# Fitting a nanobody to an acidic loop on a Tox-PL-2 domain

How does a binder grip a loop made largely of aspartates and glycines? Aspartates need polar partners to replace the water around them, while glycines offer little but backbone. This site, on a Tox-PL-2 domain-containing protein from Cyanobacteriota, sets such a loop beside a greasier helical patch.

The target: MDCAQAIQDYLMAYGIPGKKNQLYTGDSVGRDSYIYDDSIGGDAISTNGYHAGIAVVIQNQETVFDNHYPDGIDRESWMANLIFPSRLYLNRPFQVTEVPF

The starting nanobody, 125 residues long: QVQLQESGGGLVQAGGSLRLSCAASGRISSNYRIGWFRQAPGKEREFVAAIRLDSGSTKYVDSVKGRFTISRDNSKNTVYLEMNSLKPEDTAVYYCGAELLGYYGYLRPEGYEYWGQGTQVTVSS

Folding the sequences together gives this model.
Amino acid sequence: MDCAQAIQDYLMAYGIPGKKNQLYTGDSVGRDSYIYDDSIGGDAISTNGYHAGIAVVIQNQETVFDNHYPDGIDRESWMANLIFPSRLYLNRPFQVTEVPF
Amino acid sequence: QVQLQESGGGLVQAGGSLRLSCAASGRISSNYRIGWFRQAPGKEREFVAAIRLDSGSTKYVDSVKGRFTISRDNSKNTVYLEMNSLKPEDTAVYYCGAELLGYYGYLRPEGYEYWGQGTQVTVSS
Repeated sequence: MDCAQAIQDYLMAYGIPGKKNQLYTGDSVGRDSYIYDDSIGGDAISTNGYHAGIAVVIQNQETVFDNHYPDGIDRESWMANLIFPSRLYLNRPFQVTEVPF
Repeated sequence: QVQLQESGGGLVQAGGSLRLSCAASGRISSNYRIGWFRQAPGKEREFVAAIRLDSGSTKYVDSVKGRFTISRDNSKNTVYLEMNSLKPEDTAVYYCGAELLGYYGYLRPEGYEYWGQGTQVTVSS
């Protein structure tokens, strides 16, 4: 079970609505599909081009939770911290799928 | 191609200060991050501080927070590491490196394509 799914399952058990934000790097291959979180500086957080966070609206702001932000981070900052080569050098954004629950 | 040259190292008493410079040959792309690493004898290079040239955003290893400041000049050709309240544990050869963003994390020396030759910092007790 990935971290985003575990967070979603927890929130559903307590009746808290939200959205799974699934990010995808597109048709990138090899190391071009690696996603880094620039706030932590370590190894890639994804090597298959996918990463997900759970968004919950708190006080009219989307707050995202994942393994590295257990206390939450606003969605703009969450997205801004994530890096992959095509985003930086080709101006290609993540492909985003939002799945409400 | 980029060539990096560190300067400003030397011998200083504990509690003292030094300012290191990392000068790049020609203009370095804003798609790079400049990082400072240090290496004591018999140890691996360890991350000290980094600055993104596109945003000016900075990162520091915990042991130097509040004592070291990384900055850049307006041309982005020179990056500085201002080191205050120096301790004997800070004794090392200091290297600057340049990393093209998005292929490695900033902590990883393997992600830095270009390195200077290093400058010695020695902090006496």

Every structure and binding outcome here is computed, not measured. Numbering runs sequentially along each chain, without an antibody scheme.

At the outset, the binder's CDR3 spans the target's loop (Tyr36 to Asp43) and the helical patch around Pro85 and Tyr89, while CDR1 and CDR2 reach target Asp38. Each trial makes replacements in the incumbent, the best design so far, and is judged against it.

## Trial 1

After Leu101Ile + Tyr104Val + Tyr106Ser, is the binder predicted to bind more or less avidly?

Result: Less avidly, it seems.

In the incumbent's CDR3, Leu101's backbone hydrogen-bonds to target Tyr89, Tyr104 grazes target Arg31 and Tyr36, and Tyr106 rests against target Ile40 and Gly41. The variant has no reliable placement. Losing the Tyr106 ring may matter, but the replacements cannot be separated.

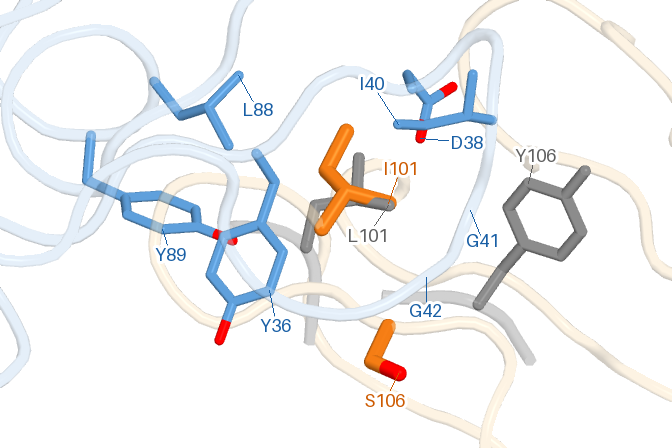
Leu101Ile and Tyr106Ser, laid onto the incumbent's pose near target Ile40, Gly41 and Tyr89, with old side chains gray, new ones orange and target residues blue. Throughout, dashed lines are the polar contacts of just the one model drawn; the text counts only contacts that most of the models share.

## Trial 2

What does Gly105Pro do to the predicted strength of the complex?

Result: Weakens it.

CDR3's Gly105 only brushes target Tyr36, Gly41 and Gly42. Proline adds bulk and restricts the backbone, and here the binding geometry becomes uncertain. Such light contacts don't explain why.

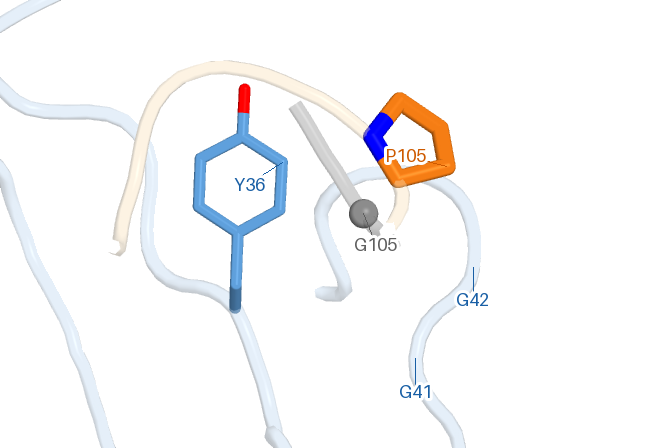
Gly105Pro beside target Tyr36, Gly41 and Gly42.

## Trial 3

Does Asn31Asp + Arg33Phe + Tyr104Val reduce the binder's modelled affinity?

Result: Yes, affinity seems to decrease.

In CDR1, Asn31 leans on target Tyr89 and Arg33 forms a salt bridge with target Asp38; CDR3's Tyr104 is peripheral. No clear pose emerges. Phenylalanine cannot hydrogen-bond to a carboxylate, and Asp31 adds negative charge against an acidic site, so either could contribute.

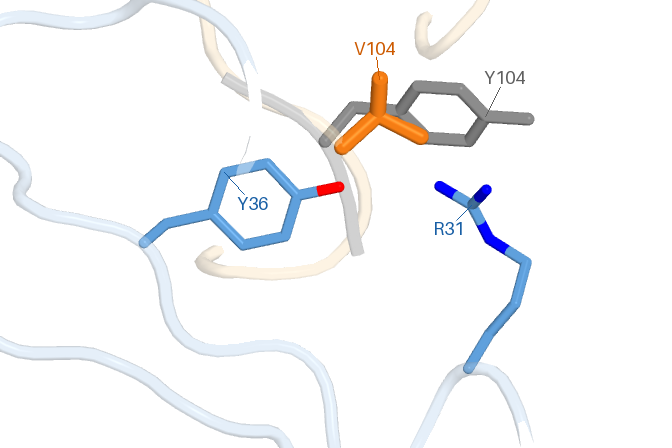
Tyr104Val on the incumbent's pose, near target Arg31 and Tyr36.

## Trial 4

What is the expected binding outcome of Tyr103Phe?

Result: Probably diminished binding.

CDR3's Tyr103 packs against target Pro85, and its backbone hydrogen-bonds to target Arg31 and Tyr36. Phenylalanine could in principle do both, yet the variant docks unconvincingly. The hydroxyl seems to matter for a reason these contacts don't reveal.

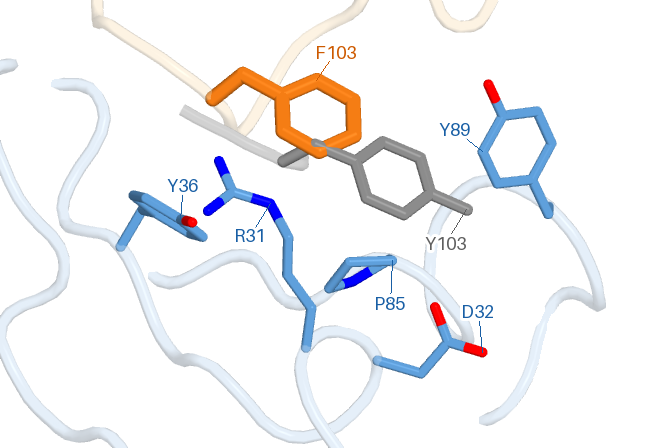
Tyr103Phe among target Arg31, Tyr36, Pro85 and Tyr89.

## Trial 5

How would you describe the predicted impact of Leu101Arg on binding?

Result: Positive, most likely.

Arginine keeps this position's backbone hydrogen bond to target Tyr89 and adds a salt bridge to target Asp38, plausibly because its long, positive side chain reaches a charge that leucine cannot engage. CDR2's Lys59 also gains packing and a hydrogen bond at target Ser39. Arg101 joins the incumbent.

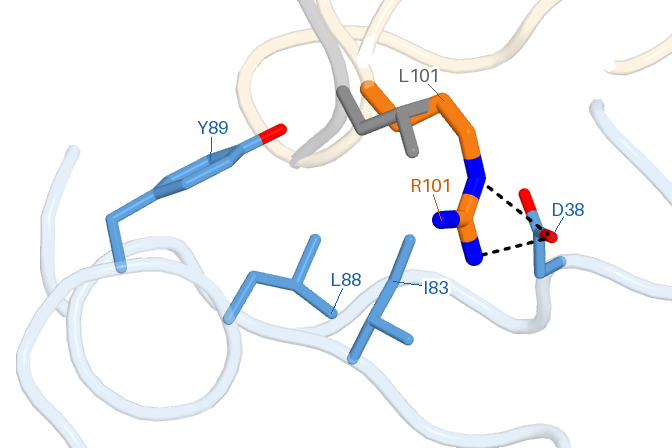
Leu101Arg with target Asp38, Leu88 and Tyr89.

## Trial 6

Is Arg52Asn + Tyr103Phe + Gly105Pro predicted to weaken or strengthen binding?

Result: It weakens binding considerably.

CDR2's Arg52 has a salt bridge to target Asp38, Tyr103 now lies against target Pro85 and Tyr89, and Gly105 skims the target's loop. The variant finds no dependable fit. Both CDR3 replacements have already lost individually, so Asn52 cannot be judged from this.

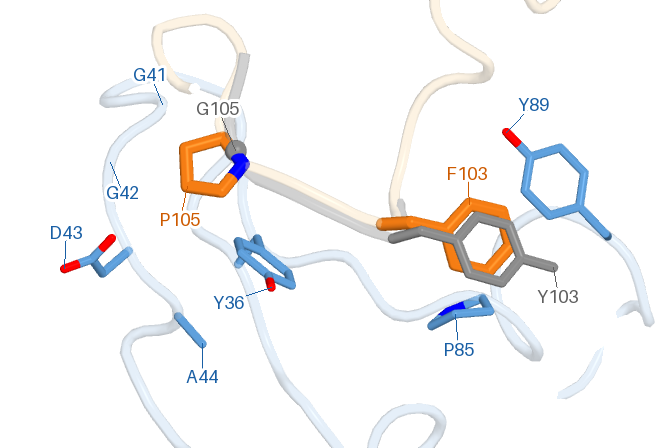
Tyr103Phe and Gly105Pro on the incumbent's pose, near target Tyr36, Gly42, Pro85 and Tyr89.

## Trial 7

After Gly102Ser, should we expect more or less avid binding?

Result: Much less avid, it seems.

CDR3's Gly102 sits lightly against target Tyr36, Ile83, Phe84, Pro85 and Leu88. Even serine leaves the pose unresolved. Perhaps there is no room for a side chain, or the loop needs a backbone shape that glycine adopts most easily.

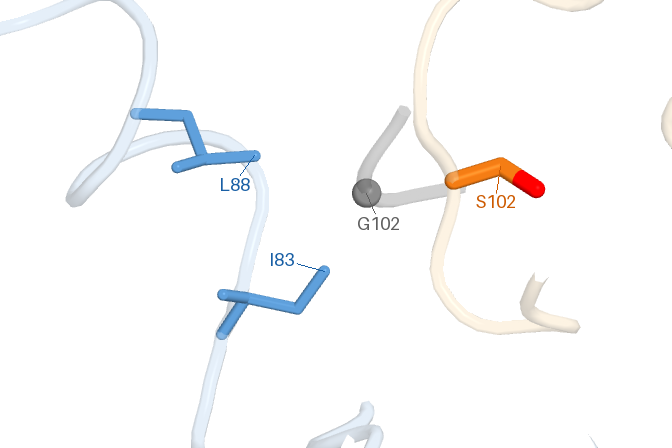
Gly102Ser on the incumbent's pose, beside target Ile83 and Leu88.

## Trial 8

What does Lys59Gln + Tyr106Phe + Leu107Phe do to the modelled strength of the complex?

Result: Weakens it sharply.

Lys59 hydrogen-bonds to the backbone of target Ser39, and Tyr106's hydroxyl to that of target Ser39 and Ile40. Tyr106 and its neighbour Leu107 also pair backbone to backbone with target Gly41. The variant's placement is doubtful; losing the hydroxyl is one possible cause.

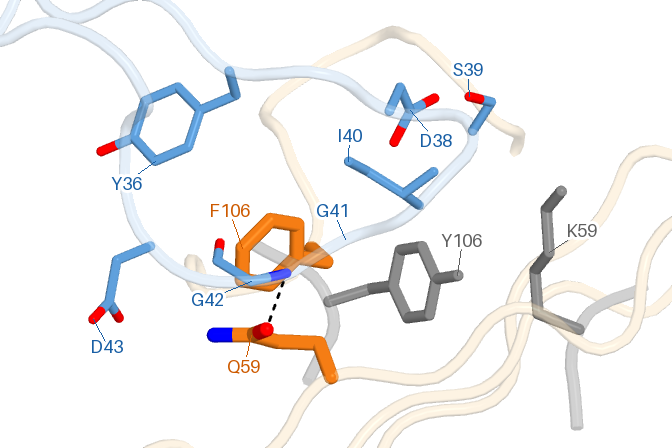
Tyr106Phe and Lys59Gln along target Ser39, Ile40 and Gly41.

## Trial 9

Does Arg101Leu + Leu107Tyr + Arg108Asp reduce predicted affinity?

Result: Yes, it seems to fall steeply.

Arg101 and Arg108, both in CDR3, form salt bridges with target Asp38 and Asp43 respectively, while Leu107 covers target Gly41. No credible pose remains. Removing the positive charges and putting an aspartate opposite Asp43 probably hurts, though Tyr107 may share the blame.

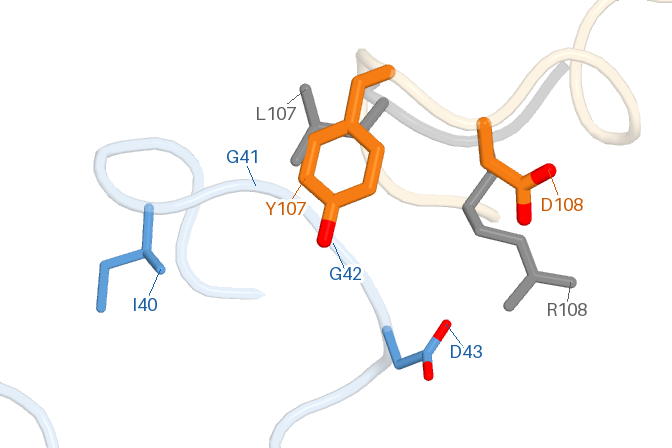
Leu107Tyr and Arg108Asp near target Gly41 and Asp43.

## Trial 10

What is the expected binding outcome of Leu100Phe + Tyr103Glu + Tyr106Thr?

Result: Probably greatly diminished binding.

CDR3's Leu100 and Tyr103 both touch target Tyr89, and Tyr106 lies along target Ile40 and Gly41. The variant cannot be placed with confidence. Glutamate would bring charge to a greasy patch and threonine would cover less of the loop, but neither is tested alone.

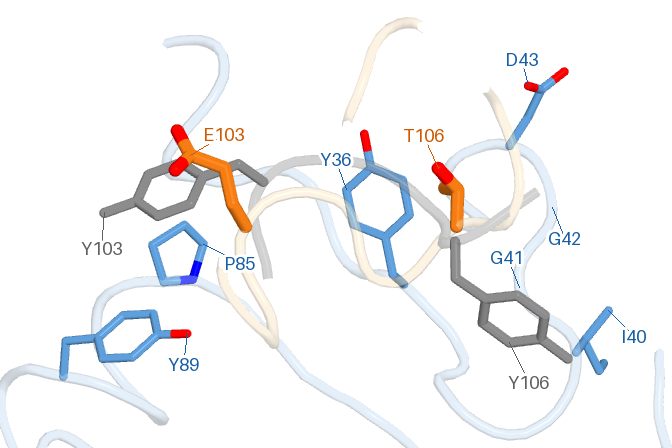
Tyr106Thr and Tyr103Glu on the incumbent's pose, near target Ile40, Gly41, Pro85 and Tyr89.

## Trial 11

How would you describe the predicted impact of Tyr103Phe + Tyr106Gly + Leu107Ile?

Result: Strongly negative, most likely.

Tyr103 meets the target's helical patch, while Tyr106 and Leu107 hold target Gly41. The docking turns ambiguous. Besides repeating the unfavorable Phe103, this strips away Tyr106's ring and hydroxyl and moves Leu107's branch closer to the backbone.

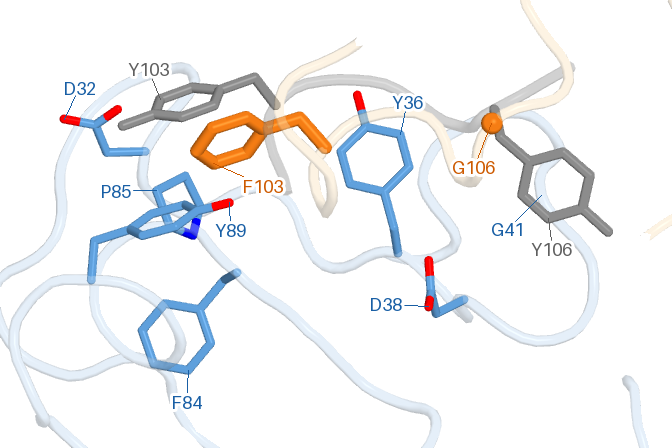
Tyr103Phe and Tyr106Gly on the incumbent's pose, near target Tyr36, Gly41, Pro85 and Tyr89.

## Trial 12

With Arg101 in place, is Gly105Pro predicted to weaken or strengthen binding?

Result: It weakens binding greatly.

Gly105 still makes only glancing contact with target Tyr36, Gly41 and Gly42, and the proline variant again lacks a settled pose. Arg101 alone is apparently not enough to accommodate it.

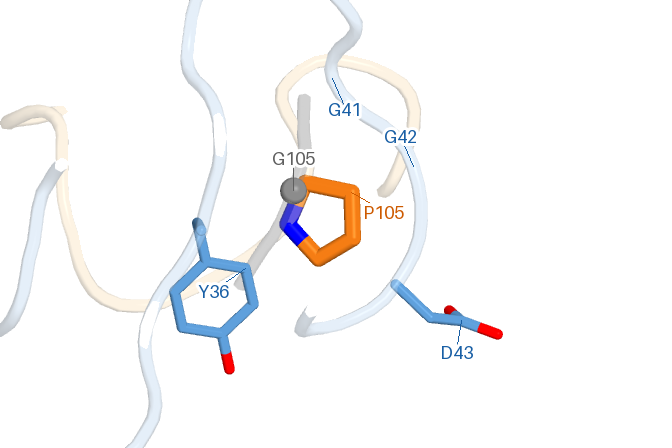
Gly105Pro beside target Tyr36, Gly41, Gly42 and Asp43.

## Trial 13

After Arg33His + Arg52Asn + Gly105Pro, is binding predicted to be more or less avid?

Result: Far more avid, it seems.

His33 and Asn52 hydrogen-bond to target Asp38 where the arginines made salt bridges, and Pro105 nestles against target Tyr36, Gly42 and Asp43. Arg101 gives up its own bridge to Asp38 and packs on target Leu88. Tyr106 gains a hydrogen bond to Asp38's backbone, and Asn31's backbone gains one to target Tyr89. Lys59 stops packing on target Ser39, as does Tyr104 on target Arg31.

Proline loses alone, so context evidently matters. Perhaps shorter partners relieve a crowd of arginines around Asp38, letting CDR3 settle where proline fits. No replacement gets sole credit, and all three enter the incumbent.

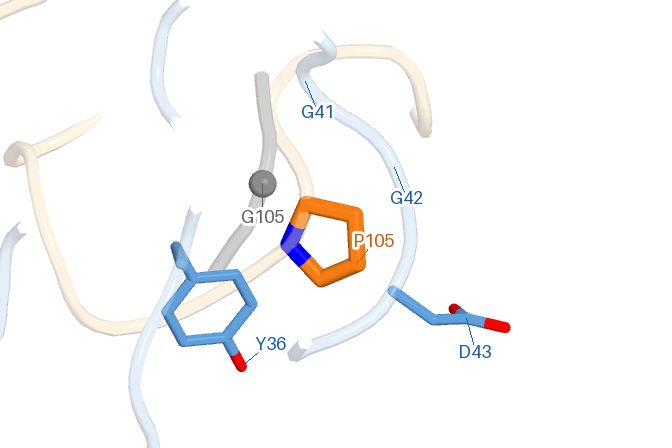
Gly105Pro with target Tyr36, Gly41, Gly42 and Asp43.

## Trial 14

What does Tyr103Gly + Pro105Ala + Glu113Ala do to the predicted strength of the complex?

Result: Weakens it substantially.

Tyr103 packs against target Pro85 and Tyr89, and Pro105 against the target's loop; CDR3's Glu113 has no lasting target contact. The variant has no trustworthy pose, plausibly because removing both rings reduces packing and loosens CDR3.

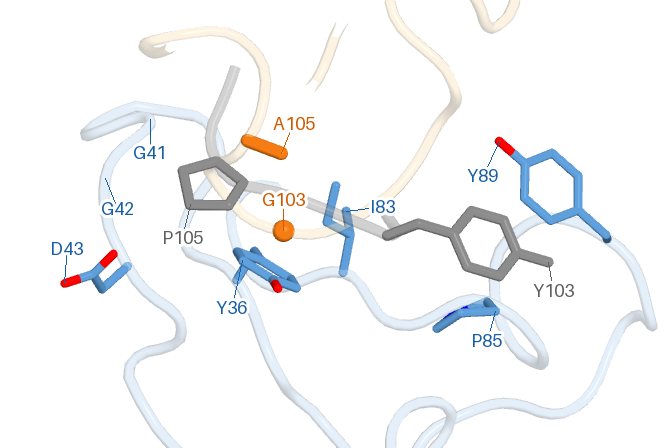
Tyr103Gly and Pro105Ala on the incumbent's pose, near target Tyr36, Gly42, Pro85 and Tyr89.

## Trial 15

Does Gly102Val + Tyr106Asn + Leu107Tyr reduce modelled affinity?

Result: Yes, apparently by a wide margin.

Gly102 lies close to target Ile83 and Leu88, Tyr106 spans target Asp38 and Gly41, and Leu107 also covers Gly41. The variant's orientation is unclear. Valine is suspect where even serine fares badly, although the other replacements may contribute.

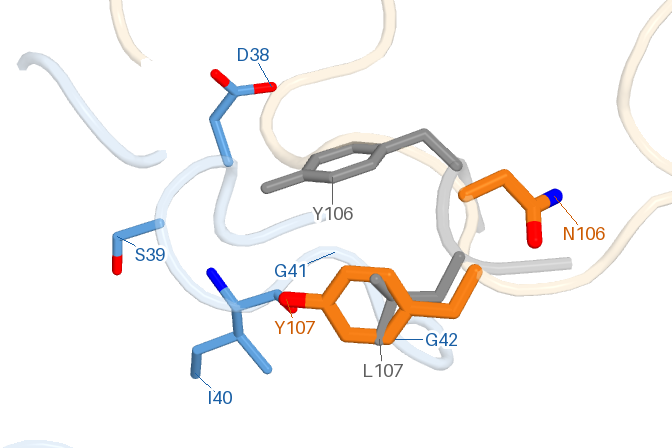
Leu107Tyr and Tyr106Asn on the incumbent's pose, near target Asp38 and Gly41.

## Trial 16

What is the expected binding outcome of Arg101Tyr?

Result: Probably much poorer binding.

Arg101 packs on target Leu88, with its backbone bonded to target Tyr89. Tyrosine yields no convincing complex. Since the salt bridge is already gone, arginine's flexible stem or its general attraction to an acidic surface may be what counts.

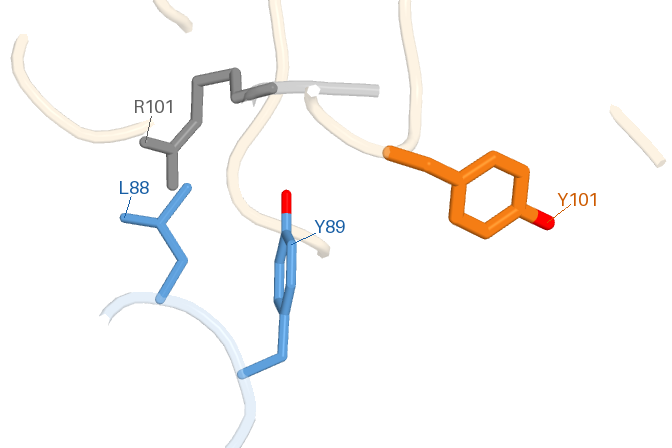
Arg101Tyr on the incumbent's pose, beside target Leu88 and Tyr89.

## What this target wants

The best design comes from trial 13 and carries Arg33His + Arg52Asn + Leu101Arg + Gly105Pro. Its interface is confidently modelled, and its predicted binding is far better than at the start.

Its sequence: QVQLQESGGGLVQAGGSLRLSCAASGRISSNYHIGWFRQAPGKEREFVAAINLDSGSTKYVDSVKGRFTISRDNSKNTVYLEMNSLKPEDTAVYYCGAELRGYYPYLRPEGYEYWGQGTQVTVSS

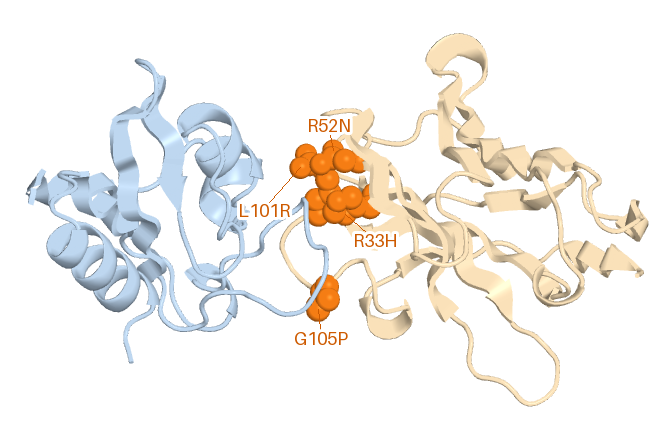
The final complex, target pale blue and binder pale orange, with side chains that differ from the start as orange spheres.

Along the target's loop, the predictions favor compact hydrogen-bonding partners for Asp38, namely the binder's His33 and Asn52, together with Pro105. The binder's Tyr106 and Leu107 pair with the backbone of target Gly41, Lys59 reaches that of target Ser39, and Arg108 supplies positive charge opposite target Asp43. Support for those four comes from contacts and combined replacements only.

At the helical patch, the predictions favor packing on target Pro85, Leu88 and Tyr89 by the binder's Asn31, Leu100, Arg101 and Tyr103. Single replacements support arginine at 101, glycine at 102 and tyrosine at 103.

They disfavor a side chain at binder position 102, leucine or tyrosine at 101, losing Tyr103's hydroxyl, and adding Pro105 while Arg33 and Arg52 remain. Combinations that shrink Tyr106 or add acidic side chains to this interface also fare poorly.